# Shaping a minibinder for ribosome modulation factor

Our target is ribosome modulation factor from Rhodanobacter.

Target sequence: MVKESPMQYPLQAWIEGHYARDCGEPREKCPYAHGSTMALAWYGGWSNRDQLDAAKDPAAETGD

Starting binder: PSARERARRRLEIYRRLFREAEELERLAWEEAERRGGSPYDALEALAEILAIIFGKASSSAMIFRLMRRLRRILKSGDPNWVETARRVIARELA

Backbone model:
Amino acid sequence: MVKESPMQYPLQAWIEGHYARDCGEPREKCPYAHGSTMALAWYGGWSNRDQLDAAKDPAAETGD
Amino acid sequence: PSARERARRRLEIYRRLFREAEELERLAWEEAERRGGSPYDALEALAEILAIIFGKASSSAMIFRLMRRLRRILKSGDPNWVETARRVIARELA
């Protein structure tokens, strides 16, 4: 049901941005429309990839 | 930590985020059904809120915290959870 549109969910866009940064793609290569909610999430993923590599994120370790 | 350990940590983060997002989708769908509203409108609102969280939260810790706050709002049965969530999350991100 809700899983039929995983590409519409911002987590998927976030992961795509994170992966794009791993592949060395610049922020300007975002595939989503400027100003869209998917673009926002993609940029967040692109930036967050740097944070994960540079700093340890203890909340992820705790599992909540 | 080695590059392999860092990759494993990232995969764990992704899996947990995906699981939390699925739970939020279920809760938003159920809330819309209880009110006789459109589940698709609820999921669209949820997607917009999640995009803000993912795009503006400064760390994975903040992402998890904000998703938990959103889950609590949805579980509370707040009939105006979209507006409540937008207000709470914007305050946390300020």

Every structure here is a computed model, and every effect on binding is predicted from those models rather than measured.

## Around the target's Trp14 and His18

We begin with Arg10Leu + Asp41Glu + Ser60Ile. The binder's Arg10, on helix 1, rests against target His18. Its Asp41, on helix 2, has no steady partner, and its Ser60, on helix 3, hydrogen-bonds to target Asp57. The predicted binding outcome, compared with the starting design, is a large gain.

Leu10 keeps the contact with target His18, Glu41 stays unengaged, and Ile60 lies against target Trp14 and Glu61. The binder's Phe54 also gains a backbone hydrogen bond to target Trp14. We cannot yet say which change matters. All three go forward in the parent, our name for the best design so far.

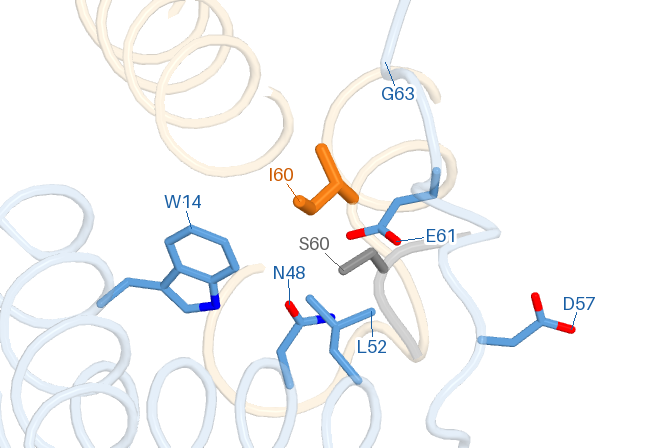
Ser60Ile, with the old side chain in gray, the new one in orange, and target residues including Trp14, Asp57 and Glu61 in blue. Throughout, dashed lines are the polar contacts of just the one model drawn; the description keeps to bonds found in a majority of the models.

Now take Ile60Ser, which removes the isoleucine lying against target Trp14 and Glu61. Applied to the parent, it is predicted to be binding-neutral. The serine hydrogen-bonds to target Asn48 this time, and contacts elsewhere rearrange. So the earlier gain probably comes from Arg10Leu, Asp41Glu or both, although their contacts do not show why. The parent keeps Ile60.

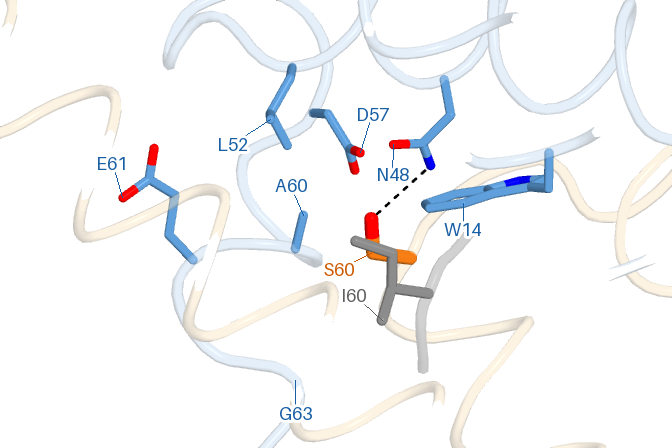
Ile60Ser beside target Trp14, Asn48 and Glu61.

## Near the target's Met7 and Pro10

Glu25Phe replaces a helix 1 glutamate that touches target Met7. With this change, the modelled association seems to deteriorate sharply. The binder can no longer be placed reliably on the target, so we have no new contacts to read. Perhaps a rigid aromatic ring cannot fit where a flexible, polar chain does.

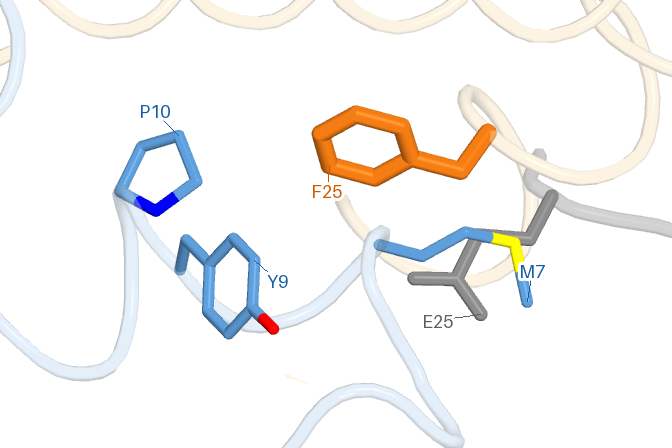
Glu25Phe with target Met7, Tyr9 and Pro10.

Our next candidate is Tyr40Trp + Ala47Phe + Phe64Lys. The binder's Tyr40 and Phe64 have no steady partners in the parent, while Ala47, on helix 2, just grazes target Met7 and Pro10. Against the parent, the computed outcome is a loss.

Trp40 and Lys64 remain unengaged, and Phe47 presses against target Met7, Tyr9 and Pro10. The binder shifts, losing contacts with target His18 and Glu61 and the salt bridge from its Arg16 to target Asp64. The new ring may act as a wedge, but this candidate does not isolate it.

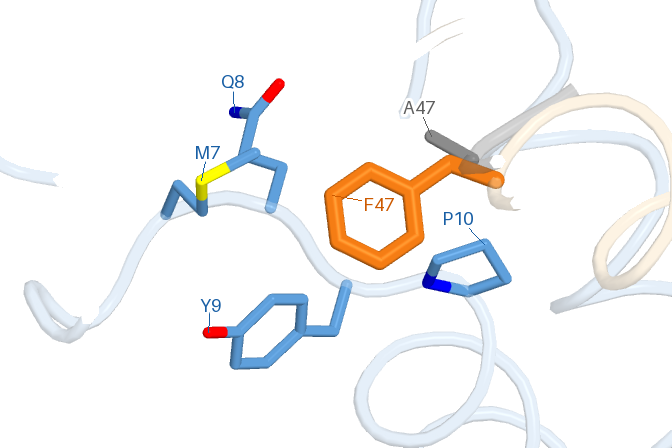
Ala47Phe with target Met7, Gln8, Tyr9 and Pro10.

## The flanks of the target's Trp14

Ile60Val takes one carbon off the side chain that meets target Trp14 and Glu61. Applied to the parent, it is predicted to disfavor binding. Valine still reaches target Trp14 but not Glu61, and the binder's Arg16 salt bridge disappears. One reading is that valine offers neither isoleucine's reach nor serine's hydrogen bond.

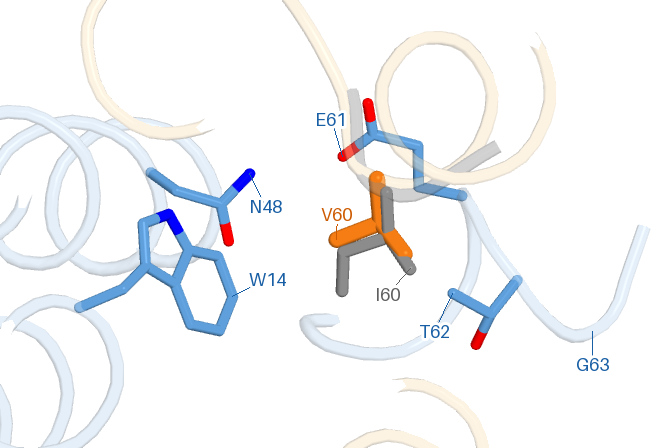
Ile60Val near target Trp14, Asn48 and Glu61.

Ala3Lys + Ile60Thr + Phe64Leu changes that same isoleucine, along with two binder residues that have no steady target contact. Here the predicted association seems to weaken. Lys3 and Leu64 find no partners, and Thr60 only brushes target Trp14 and Asn48. Threonine has a hydroxyl but does not reproduce serine's hydrogen bond. That may contribute, though the other changes could share the blame.

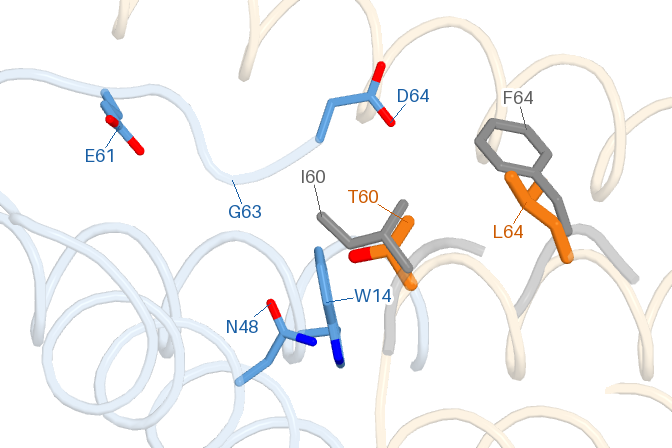
Ile60Thr and Phe64Leu with target Trp14, Asn48, Glu61 and Asp64.

Consider Ile13Met + Tyr14Trp + Ala51Gln. On helix 1, the binder's Ile13 skims target Glu61, while its Tyr14 nestles against target Trp14, Ile15 and His18 and hydrogen-bonds to that histidine. On helix 2, Ala51 sits against target Pro10 and Thr37. The predicted outcome relative to the parent is a large loss.

No dependable arrangement of the complex emerges. Removing the tyrosine hydroxyl and crowding the alanine's site are both plausible causes, and we cannot separate them from each other or from the methionine.

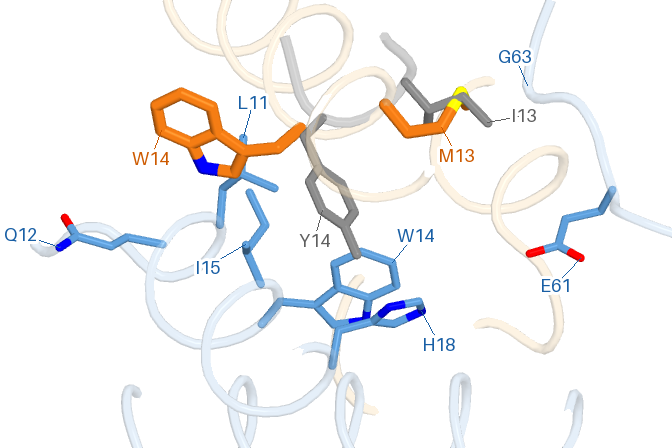
Tyr14Trp and Ile13Met laid onto the parent's pose, near target Trp14, Ile15, His18 and Glu61.

## Along the binder's helix 2

Glu44Leu replaces a glutamate that leans on target Pro6. In the model, this change disfavors binding. Leucine touches the same proline, so the contacts do not explain the result. Notice that a nonpolar neighbor is no guarantee that a more hydrophobic side chain will help.

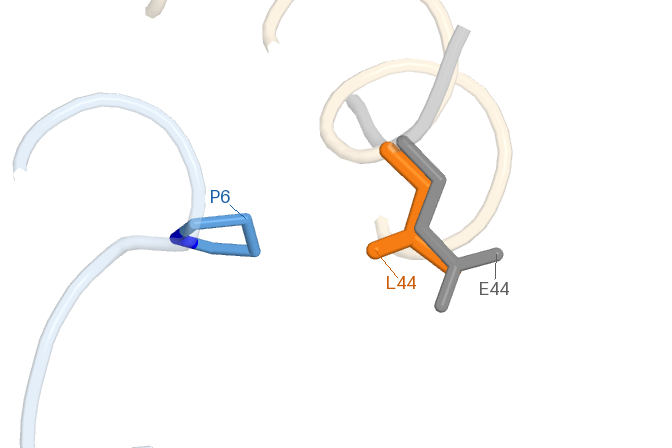
Glu44Leu next to target Pro6.

Phe54Leu changes a ring that sits among target Pro10, Leu11, Trp14 and Ala41. With it, the computed association seems to improve, and this candidate becomes the parent.

Leucine lets go of target Ala41 but keeps the other partners and the backbone hydrogen bond to target Trp14. The binder shifts: its Glu22 and Glu25 now reach target Met1, and its Trp29 meets target Val2. In exchange, it gives up the Arg16 salt bridge, Tyr14's packing against target His18 and Ala51's against target Pro10. A smaller hydrophobic side chain may let the binder settle toward the target's N-terminus.

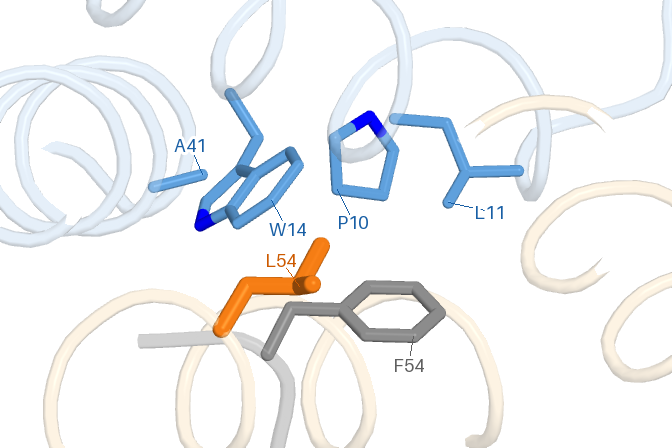
Phe54Leu among target Pro10, Leu11, Trp14 and Ala41.

Leu54Ser replaces the leucine now seated against target Pro10, Leu11 and Trp14. Compared with the new parent, the predicted outcome is a large loss. The model finds no convincing placement for the binder. Since phenylalanine and leucine both occupy this patch, serine is probably too small and polar to cover it.

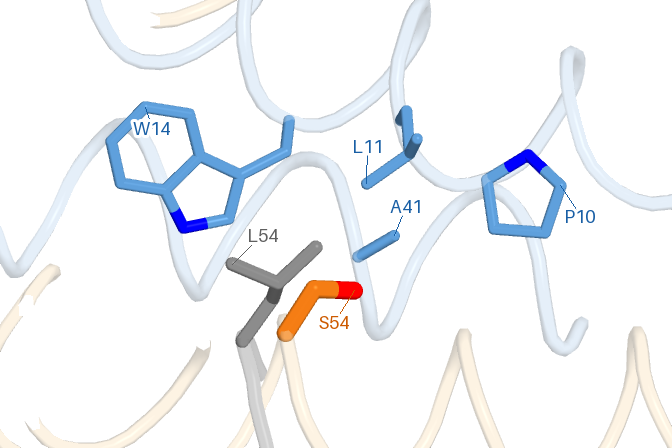
Leu54Ser among target Pro10, Leu11, Trp14 and Ala41.

Ile52Leu moves the branch in a side chain that touches target Leu40. Applied to the parent, it is computed to be binding-neutral. Leucine makes the same contact, which suggests that exact shape matters little here. We keep Ile52.

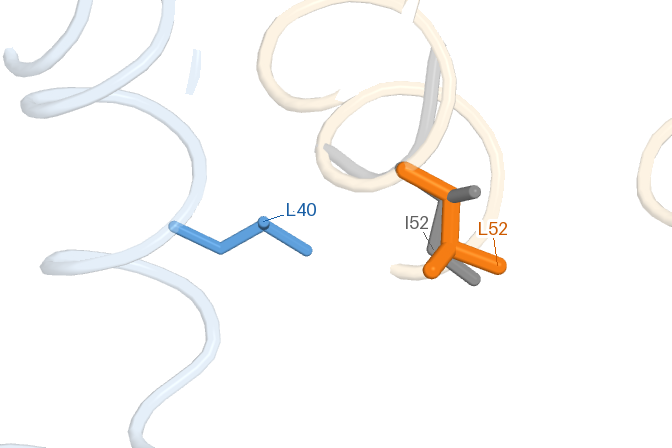
Ile52Leu beside target Leu40.

## The target's N-terminus and helical face

Glu25Asn takes us back to helix 1. In this parent, the glutamate lies along target Met1 and Val2 and hydrogen-bonds to the target's Val2 backbone and Ser5. With the change, the modelled association seems to deteriorate.

Asparagine keeps the bond to target Ser5 and touches target Met7, but loses the very start of that chain. Elsewhere some contacts form, while the binder's Tyr40 leaves target Pro6 and its Lys56 leaves target Leu40. Glutamate's length, and perhaps its charge, probably help hold the N-terminus.

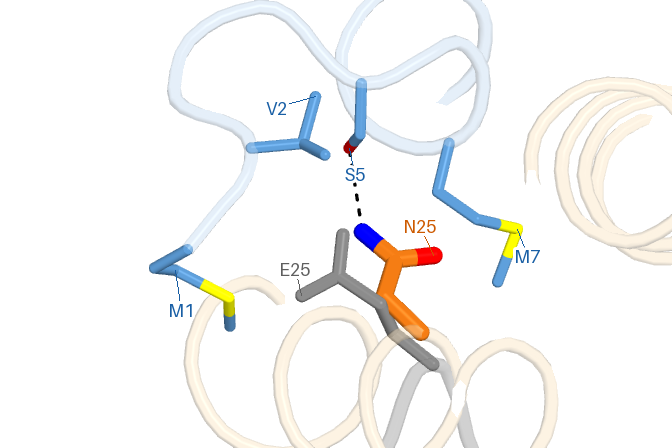
Glu25Asn with target Met1, Val2, Ser5 and Met7.

Ile52Val shortens the side chain resting on target Leu40. The predicted outcome against the parent is a wash. Valine only skims that leucine, while the binder's Tyr14 regains its packing against target His18. Either these effects offset each other or the contact at position 52 contributes little. The parent stays.

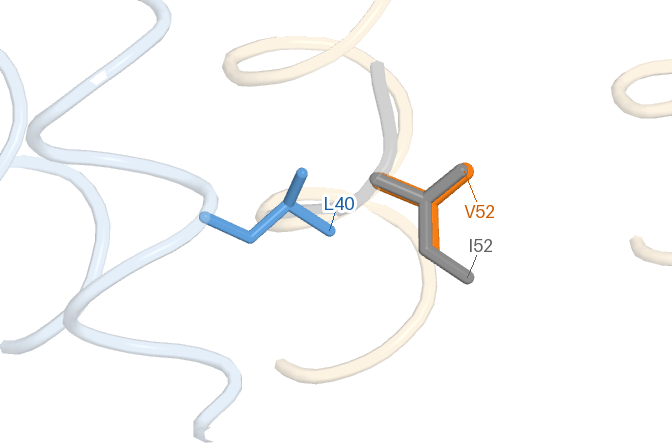
Ile52Val beside target Leu40.

Ile63Leu alters a helix 3 residue that lies against target Trp14. Applied to the parent, it leaves predicted binding about the same. Leucine keeps that contact. The binder's Leu10 picks up target Trp14, Ile15 and Tyr19, while its Tyr14 loses target Trp14 and the hydrogen bond to target His18, and its Phe18 leaves target Leu11. This looks like an even trade, and Ile63 stays.

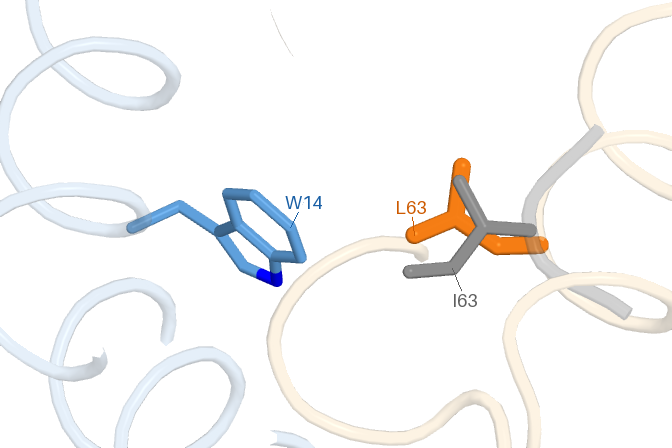
Ile63Leu against target Trp14.

Glu25Pro replaces the glutamate that engages target Met1, Val2 and Ser5. With proline, the computed association seems to weaken. The new residue merely grazes target Met7 and Tyr9, and the binder shifts. It gains contacts with target Leu11, His18 and Ala41, but its Glu22 leaves target Met1, and its Tyr40 and Leu43 leave target Pro6. Proline cannot make glutamate's hydrogen bonds and may distort the helix, either of which could loosen this end of the interface.

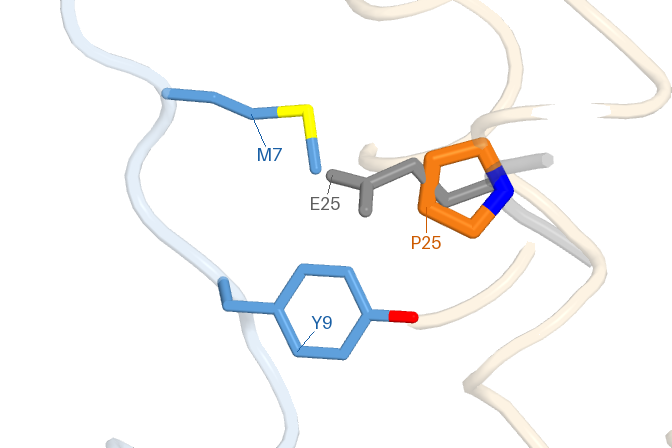
Glu25Pro near target Met7 and Tyr9, with the old binder laid onto the new pose.

## Where the binder's helices 2 and 3 meet

Ala61Lys changes a helix 3 alanine in glancing contact with target Glu61. With the parent as our comparison, the predicted outcome is a wash. Lysine lies against that glutamate, but no salt bridge appears, which may be why the opposite charge brings no clear benefit. We keep Ala61.

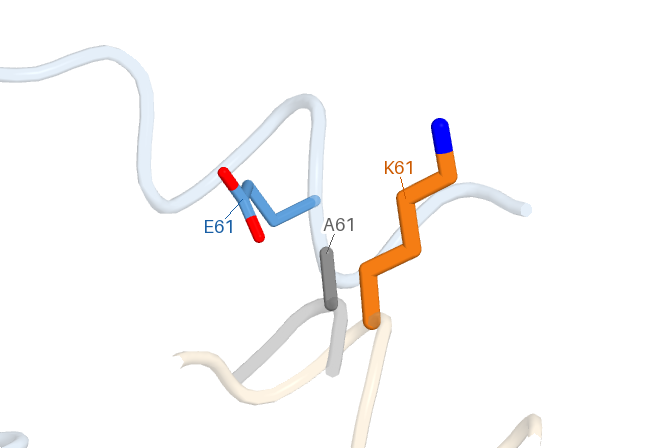
Ala61Lys next to target Glu61.

Now Ile60Ser is applied to the parent carrying Leu54, where the isoleucine touches target Trp14 and Asn48. The change is predicted to favor binding, and this candidate becomes the parent.

Serine hydrogen-bonds to target Asn48. The binder's Tyr14 settles against target His18 and its Ala21 against target Leu11, while its Ala51 leaves target Thr37. Remember that this same change is neutral alongside Phe54. The shift that comes with Leu54 plausibly makes a small polar residue the better fit.

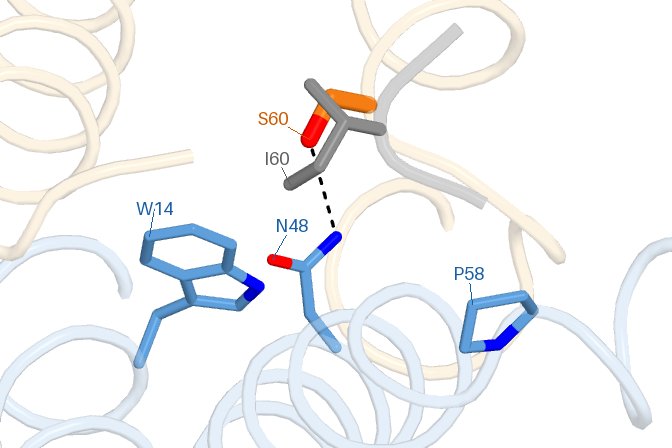
Ile60Ser with target Trp14, Asn48 and Pro58.

Lys56Arg exchanges one positive side chain for another on helix 2, where the lysine rests against target Leu40. With it, the modelled association seems to hold. Arginine makes only light contact with that leucine, again suggesting a tolerant spot. The parent keeps Lys56.

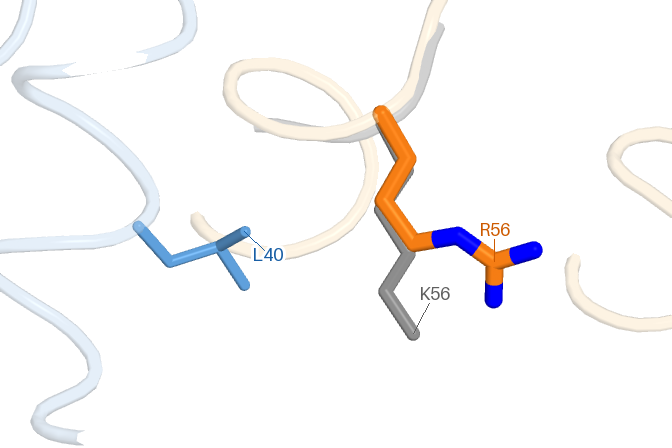
Lys56Arg beside target Leu40.

## The whole interface

The best design carries Arg10Leu + Asp41Glu + Phe54Leu, with position 60 back at its original serine. Its predicted binding is far better than that of the starting design, and its interface is modelled with confidence.

Final binder: PSARERARRLLEIYRRLFREAEELERLAWEEAERRGGSPYEALEALAEILAIILGKASSSAMIFRLMRRLRRILKSGDPNWVETARRVIARELA

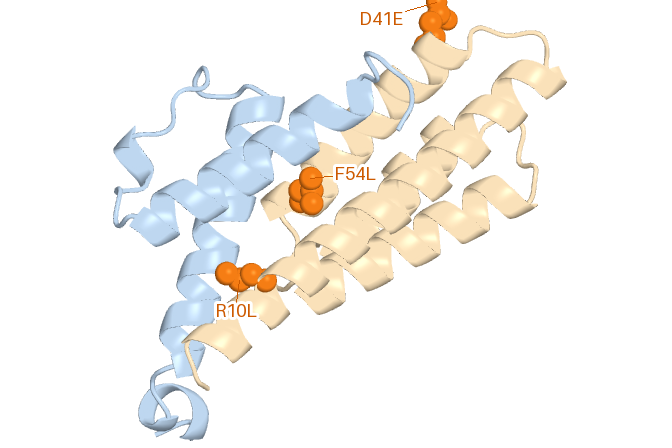
The final complex, with the target in pale blue, the binder in pale orange, and side chains that differ from the start as orange spheres.

So what does this target want? The predictions favor hydrophobic cover over its Pro10, Leu11 and Trp14. At binder position 54, leucine does better than phenylalanine and far better than serine. The binder's Leu17, Phe18, Ala21, Leu50 and Ile63 fill out that surface, and its Tyr14 adds a hydrogen bond to target His18.

Around that patch, the predictions favor particular polar residues: Glu25 reaching the target's Val2 backbone and Ser5, Glu44 beside target Pro6, and, once Leu54 is present, Ser60 bonding to target Asn48. They also support keeping the binder's Leu10 and Glu41 together, although neither has a steady contact in the final model. Binder positions 52, 56 and 63 tolerate similar side chains, and 61 accepts lysine.

The models argue against phenylalanine, asparagine or proline at binder position 25, leucine at 44, serine at 54 and valine at 60. Larger residues at 14, 47 and 51, and threonine at 60, also deserve caution, though their predicted losses come only in combination with other changes.